Client: The target is recombination endonuclease VII from Actinomycetes, possibly just one domain of it.

Target sequence: MPKRRYETSLDCYDPNAERHPLPTYPWKQAPLHLVTRRQLREAGLCPGGHPPAAQCLRPRKRRPTQPLRAWLYDARLATEKRTPSPAQLAAVTAMNRAHRICDTCRRDVGYRIPTTPPLRGECLDCHETRTHPHQEAA

Starting minibinder: SEMERILQEMKERLEREKDPEKRELLKKQIKIAENQLKDYKKMEKENGKSKVFGAINDTKVMFLKLTKDDPKLMELAIRFSDILDKEINKVPN

This is the structural model for those sequences.
């Protein structure tokens, strides 16, 4: 079958999904409740595990069979990113622990070690020893 | 009209909203809806369908921020926009 050509915004208008797998709208002309992943992210939301409910298409003058596409999600189904999963929480915990590991002695020192000067990832005890070498003349 | 009734309900919600940030967002939403209603009433003269749809798209992030914690307000905003979309699509192009 020949590929569908998209030359005008009318070619991108299929709200009942009669010619496309999903409801389809011209670029930026979808209903208010159908939003992009970026728009959700800017509002502190995510698709909540739901697939796209629709799509927007934009004609490309030199590639009429290959329009630009943006997936659209139903705002009614969106969720906030308030609680990390157990796996996400474990990853944050591991990252925070890694920030407490001294690059020199490899111990968890119980506080976050700056990566910037003067410590550069070295705990206070190790930094003190390096900058004031052993001087047991006394 | 139903759009005007919904707009009035949004104004009544503004009177009750105490959070300064939410008040500013709701004020902006009300102003956008007023301008959309005004633009719709004049659209026959200007034939600006894509401009009106583009303006709706520009409000989506604000709509999400305002309504994520208020499902009733979300439905009001969606109803207003659905009626607007329907009326815009009646205009021939």
């Amino acid at each position: 079958m020949p590929k569908r050509r998209y030359e005008t915004s009318l070619d991108c208008y299929d709200p009942n999904a009669e010619r496309h797998p999903l409801p389809t709208y011209p670029w930026k002309q979808a209903p208010l409740h159908l939003v992009t992943r970026r728009q959700l992210r800017e509002a502190g939301l995510c698709p909540g595990g739901h697939p796209p409910a629709a799509q927007c298409l934009r004609p490309r003058k030199r590639r009429p069979t290959q329009p630009l596409r943006a997936w659209l999600y139903d705002a009614r189904l969106a969720t906030e990113k308030r609680t990390p999963s157990p796996a996400q929480l474990a990853a944050v915990t591991a990252m925070n622990r890694a920030h407490r590991i001294c690059d020199t002695c490899r111990r968890d020192v119980g506080y976050r070690i700056p990566t910037t000067p003067p410590l550069r990832g070295e705990c206070l005890d190790c930094h003190e020893t390096r900058t004031h070498p052993h001087q047991e003349a006394a | 009209s139903e759009m005007e009734r919904i707009l009035q309900e949004m104004k009544e919600r503004l009177e009750r909203e105490k959070d300064p940030e939410k008040r500013e967002l709701l004020k902006k939403q009300i102003k956008i809806a007023e301008n959309q209603l005004k633009d719709y009433k004049k659209m026959e003269k200007e034939n600006g369908k894509s401009k009106v749809f583009g303006a709706i798209n520009d409000t989506k992030v604000m709509f999400l921020k305002l309504t994520k914690d208020d499902p009733k307000l979300m439905e009001l905003a969606i109803r207003f926009s659905d009626i607007l979309d329907k009326e815009i699509n009646k205009v021939p192009n």

Consultant: Every structure and binding outcome here is a prediction from a modeled interface, not a measurement.

Client: The first design changes the binder's Ile56 to Leu, Asp58 to Glu and Met74 to Phe. Ile56 grazes target Leu32, Asp58 has no steady partner, and Met74 rests against target Ala75 and Arg76.

Consultant: This is predicted to diminish binding sharply, so the start remains the reference. No reliable pose emerges. A rigid ring may fit poorly where flexible methionine lies, but the changes cannot be separated.

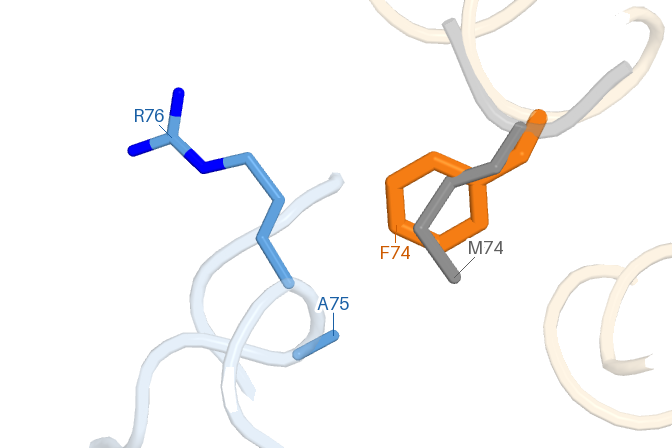
Met74 to Phe beside target Ala75 and Arg76, with old side chains gray, new ones orange and target residues blue. Throughout, dashed lines are the polar contacts of just the one model drawn; a bond that most other predictions lack is treated as absent in the text.

Client: What about Phe53 to His and Leu64 to Ile? Phe53 touches target Gln29, while Leu64 nestles among target Val35, Gln39, Leu40, Ala43, Leu45 and Ala75.

Consultant: It ranks worse. His53 adds a hydrogen bond to Gln29, but Ile64 misses Ala75. Isoleucine branches nearer the backbone and may fill this largely hydrophobic pocket less well.

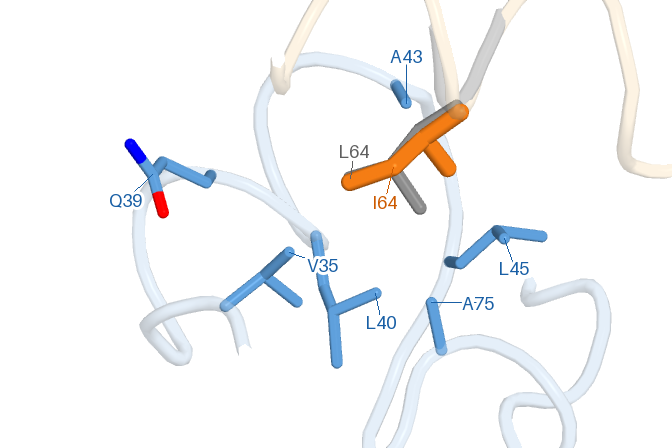
Leu64 to Ile among target Val35, Gln39, Leu40, Ala43, Leu45 and Ala75.

Client: And Ser50 to Ala, Phe53 to Ile and Leu64 to Gln? Ser50 has no regular contact; the others meet target Gln29 and the pocket, respectively.

Consultant: The set is predicted to be very damaging, and the binder cannot be placed with confidence. Burying a polar amide among hydrophobic side chains is a plausible cost.

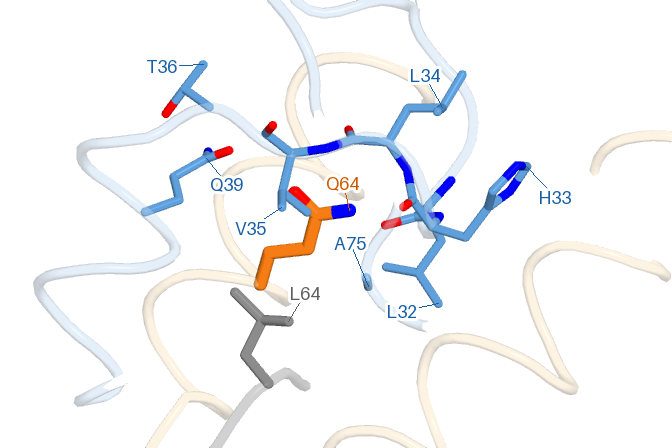
Leu64 to Gln, overlaid on the earlier pose, near target Leu32, Val35, Gln39 and Ala75.

Client: Suppose Leu64 to Gln comes with Val61 to His instead. Val61 lies against target Gln39 and Glu42.

Consultant: That ranks far worse, again without a trustworthy pose. Gln64 is common to both designs, which strengthens the suspicion against it, though it never appears alone.

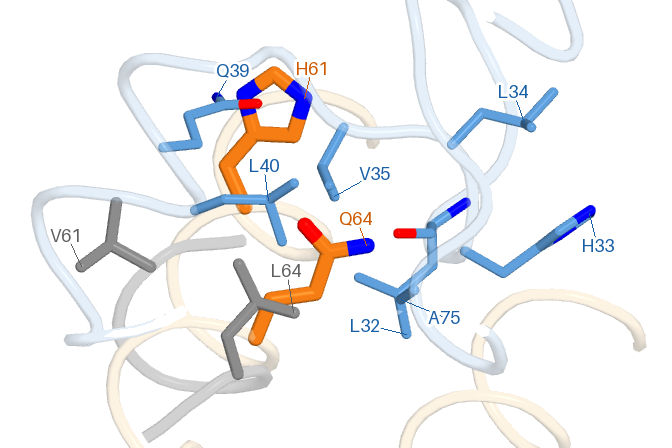
Leu64 to Gln and Val61 to His, overlaid on the earlier pose, near target Val35, Gln39 and Leu40.

Client: How about Gly54 to Thr, Met74 to Leu and Glu75 to Trp? Gly54 lacks a steady contact, Met74 meets target Ala75 and Arg76, and Glu75 brushes that arginine.

Consultant: They are predicted to impair binding severely, leaving the pose uncertain. Replacing an acid beside Arg76 with a bulky ring could hurt, as could losing methionine's reach.

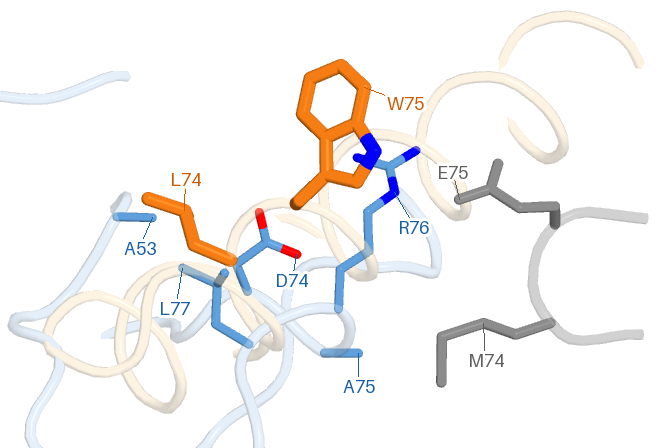
Met74 to Leu and Glu75 to Trp, overlaid on the earlier pose, near target Ala75 and Arg76.

Client: Next come Ile56 to Arg, Asp69 to Glu and Met74 to His. Ile56 skims target Leu32, Asp69 sits near the like-charged target Glu80, and Met74 leans on target Ala75 and Arg76.

Consultant: This ranks much worse, with no dependable pose. Glu69 keeps the negative charge, and the other changes put polar groups in place of hydrophobic ones, which may weaken packing.

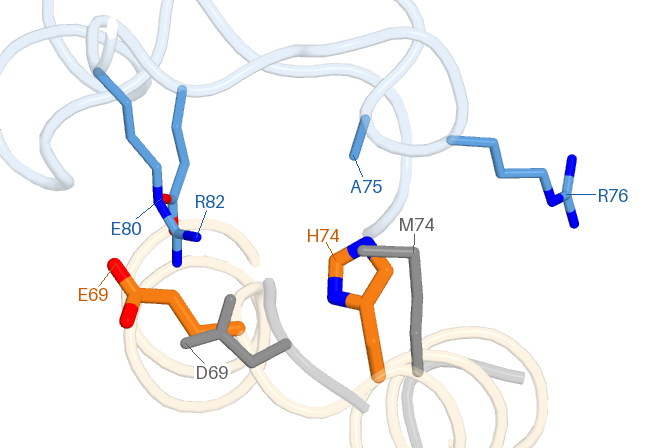
Met74 to His and Asp69 to Glu, overlaid on the earlier pose, near target Ala75, Arg76 and Glu80.

Client: What of Met10 to Leu and Asp85 to Met? Met10 makes no lasting target contact, and Asp85 just reaches target Pro31.

Consultant: The pair is predicted to boost binding and becomes the reference. Met85, on the binder's fourth helix, settles against target Ala30 and Pro31, whose nonpolar surface probably suits it better than a charge. Leu10 stays off the interface but could contribute through the fold.

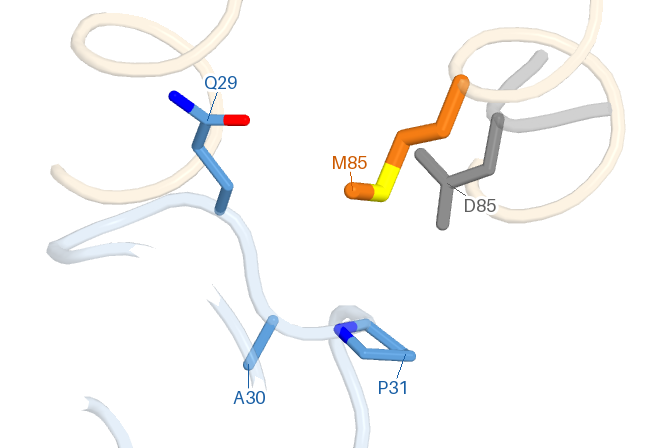
Asp85 to Met beside target Gln29, Ala30 and Pro31.

Client: Now take Lys60 to Val, Lys65 to Trp and Ala77 to Ile. Lys60 hydrogen bonds to the backbone of target Ala30, Pro31 and Leu34 and lies along Leu32, Val35 and Gln39. Lys65 touches target Ala43, and Ala77 grazes target Leu32.

Consultant: The prediction is a steep loss of binding, with no credible pose. Valine lacks both lysine's reach and the amino group that bonds to that target loop, making it a likely cause.

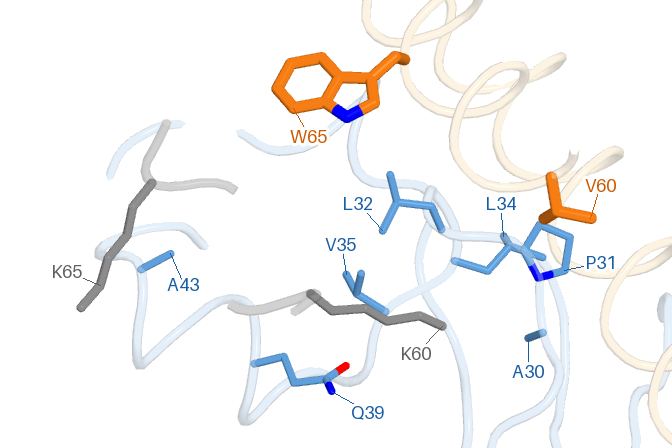
Lys60 to Val and Lys65 to Trp, overlaid on the earlier pose, near target Ala30, Pro31, Leu34 and Ala43.

Client: And Lys42 to Tyr, Ser50 to Arg and Phe53 to Met? Only Phe53 has a steady partner, target Gln29.

Consultant: This ranks better, and all three changes enter the reference. Met53 keeps the Gln29 contact, Arg50 brushes the same residue, and Tyr42 has no regular partner. The binder's Ile56 now rests on target Leu32, so snugger seating may explain the gain.

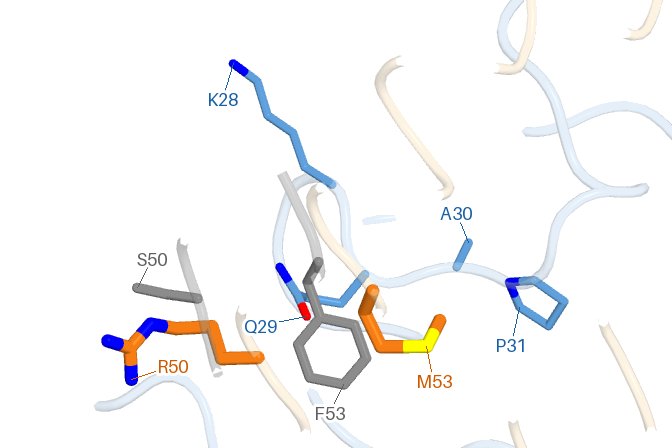
Phe53 to Met and Ser50 to Arg beside target Lys28, Gln29, Ala30 and Pro31.

Client: What happens with Lys60 to Gly and Met85 to Phe? Lys60 grips the target loop's backbone, and Met85 covers target Pro31.

Consultant: They are predicted to be highly damaging, and no convincing pose remains. Glycine removes the whole hydrogen-bonding side chain and can destabilize a helix, though Phe85 may share the blame.

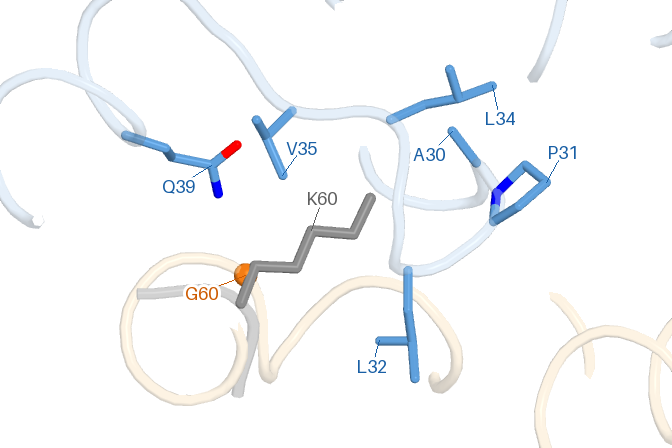
Lys60 to Gly near target Ala30, Pro31, Leu32, Leu34, Val35 and Gln39.

Client: Consider Leu64 to Tyr, Asp69 to His and Ala77 to Val. Leu64 fills the pocket, Asp69 neighbors target Glu80, and Ala77 skims target Leu32.

Consultant: That is predicted to impair binding. His69 hydrogen bonds to Glu80, and Tyr64 to the Leu32 backbone. However, Tyr64 touches Val35 and Ala75 while giving up Gln39, Leu40, Ala43 and Leu45, and the binder's Met74 loses its partners. The new bonds apparently cannot repay the lost packing.

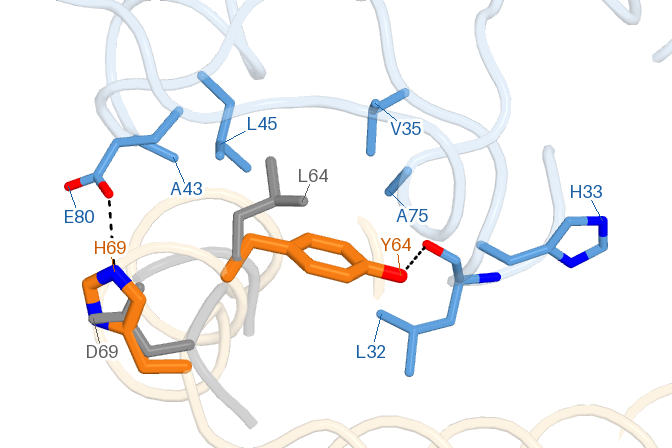
Leu64 to Tyr and Asp69 to His near target Leu32, Val35, Ala75 and Glu80.

Client: How do Phe63 to Leu, Glu75 to Asp and Ser81 to Ala fare? Phe63 spans target Leu32 and Ala75, Glu75 brushes target Arg76, and Ser81 touches target Leu32.

Consultant: They rank far worse. Leu63 and Ala81 keep Leu32, but Leu63 misses Ala75 and Asp75 has no steady partner. The binder's Ile56 also leaves Leu32, while Lys60 and Leu64 lose Gln39. Shrinking these side chains together seems to loosen the interface.

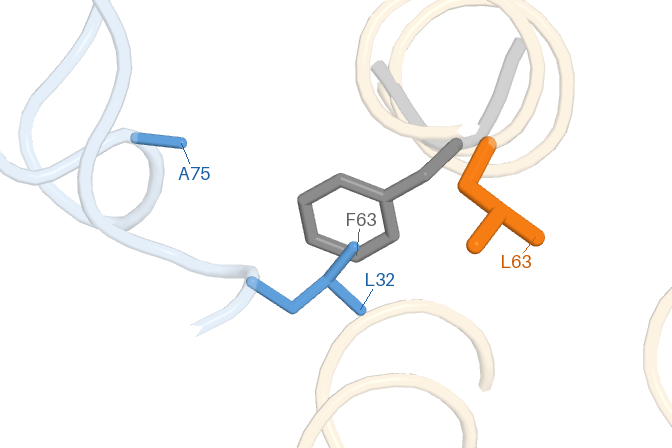
Phe63 to Leu beside target Leu32 and Ala75.

Client: And Met53 to Asn, Lys60 to Thr and Leu64 to Ile? The originals contact the target's Gln29, loop backbone and pocket, respectively.

Consultant: Predicted binding diminishes greatly, and the binder shifts. Asn53 only grazes target Lys28, Thr60 keeps Val35 and Gln39 without the backbone bonds, and Ile64 touches just Val35, Ala43 and Ala75. Weakening the loop and pocket anchors together probably lets the third helix slide.

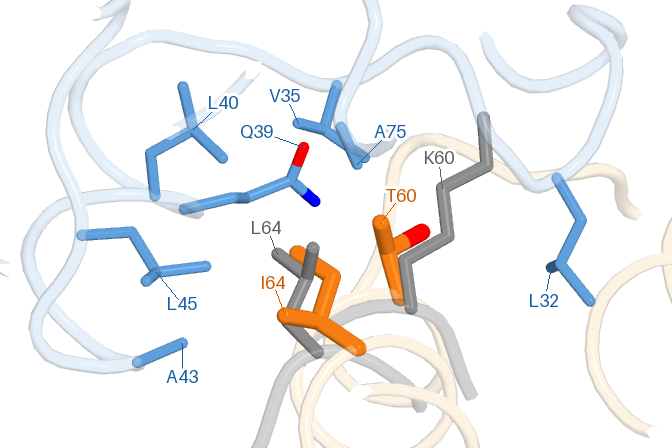
Leu64 to Ile and Lys60 to Thr near target Leu32, Val35, Gln39, Ala43 and Ala75.

Client: What about Asn57 to Lys, Ser81 to Leu and Met85 to Phe? These sit against target Lys28, Leu32 and Pro31, respectively.

Consultant: The combination ranks much worse and yields no reliable pose. Lys57 may repel Lys28, and the larger side chains may crowd the loop.

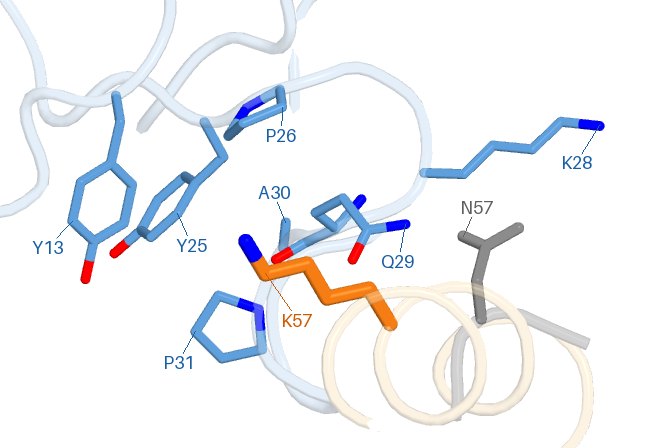
Asn57 to Lys, overlaid on the earlier pose, near target Lys28, Gln29, Ala30 and Pro31.

Client: Then Asn57 to Asp with Glu75 to Asp? Asn57 touches target Lys28, and Glu75 just reaches target Arg76.

Consultant: These are predicted to diminish binding. Asp57 keeps Lys28 and gains a hydrogen bond to target Gln39, while Asp75 still grazes Arg76. The contacts do not explain the decline.

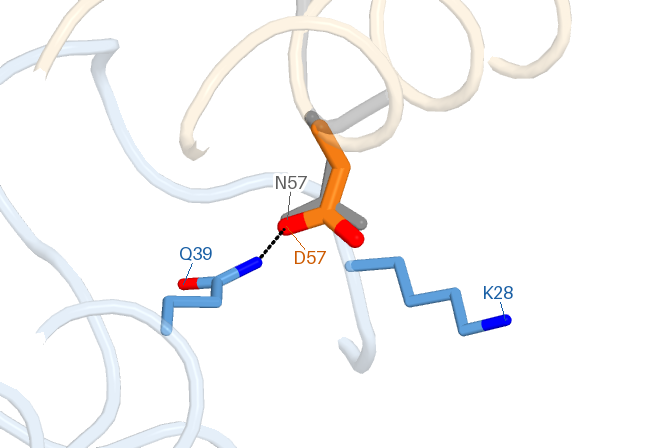
Asn57 to Asp beside target Lys28 and Gln39.

Client: And Tyr40 to Val, Met53 to Phe and Ala77 to Leu? Tyr40 has no steady partner, Met53 lies on target Gln29, and Ala77 skims target Leu32.

Consultant: This is predicted to be advantageous and becomes the reference. The changed positions keep much the same contacts. Elsewhere, binder Glu75 forms a salt bridge with target Arg76, while Phe63 loses target Ala75 and Lys68 loses its hydrogen bond to target Ala43. The salt bridge may help, but no single change can take credit.

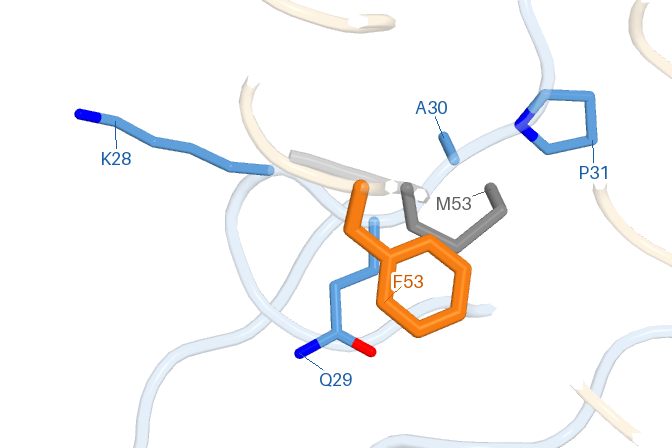
Met53 to Phe beside target Lys28, Gln29, Ala30 and Pro31.

Client: Which design is best overall?

Consultant: That one, which ranks far better than the start and has a confidently predicted interface. It carries Leu10, Val40, Tyr42, Arg50, Leu77 and Met85, with Phe53 restored.

Final sequence: SEMERILQELKERLEREKDPEKRELLKKQIKIAENQLKDVKYMEKENGKRKVFGAINDTKVMFLKLTKDDPKLMELLIRFSDILMKEINKVPN

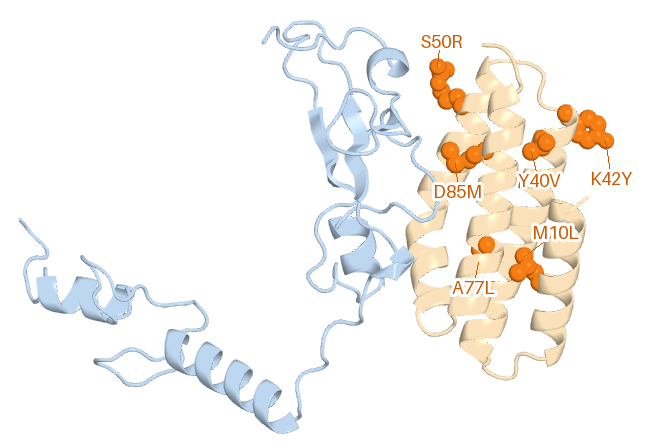
The final complex, with the target pale blue, the binder pale orange and side chains differing from the start as orange spheres.

Client: So what does this target want from a binder?

Consultant: The predictions favor Lys60 bonding to the target's Ala30, Pro31 and Leu34 backbone, and Leu64 filling the pocket around target Val35, Leu40, Ala43 and Leu45. Around these anchors they favor Phe or Met at binder position 53 against Gln29, Ile56 and Phe63 against Leu32, Met74 against Ala75 and Arg76, and Met85 against Pro31. Binder Lys68 and Glu75 supply charges complementary to target Glu80 and Arg76.

They disfavor shortening Lys60, replacing Met74, putting a polar, aromatic or beta-branched residue at 64, and trading packing for extra hydrogen bonds. Since changes always come in groups, each single-position preference remains an inference.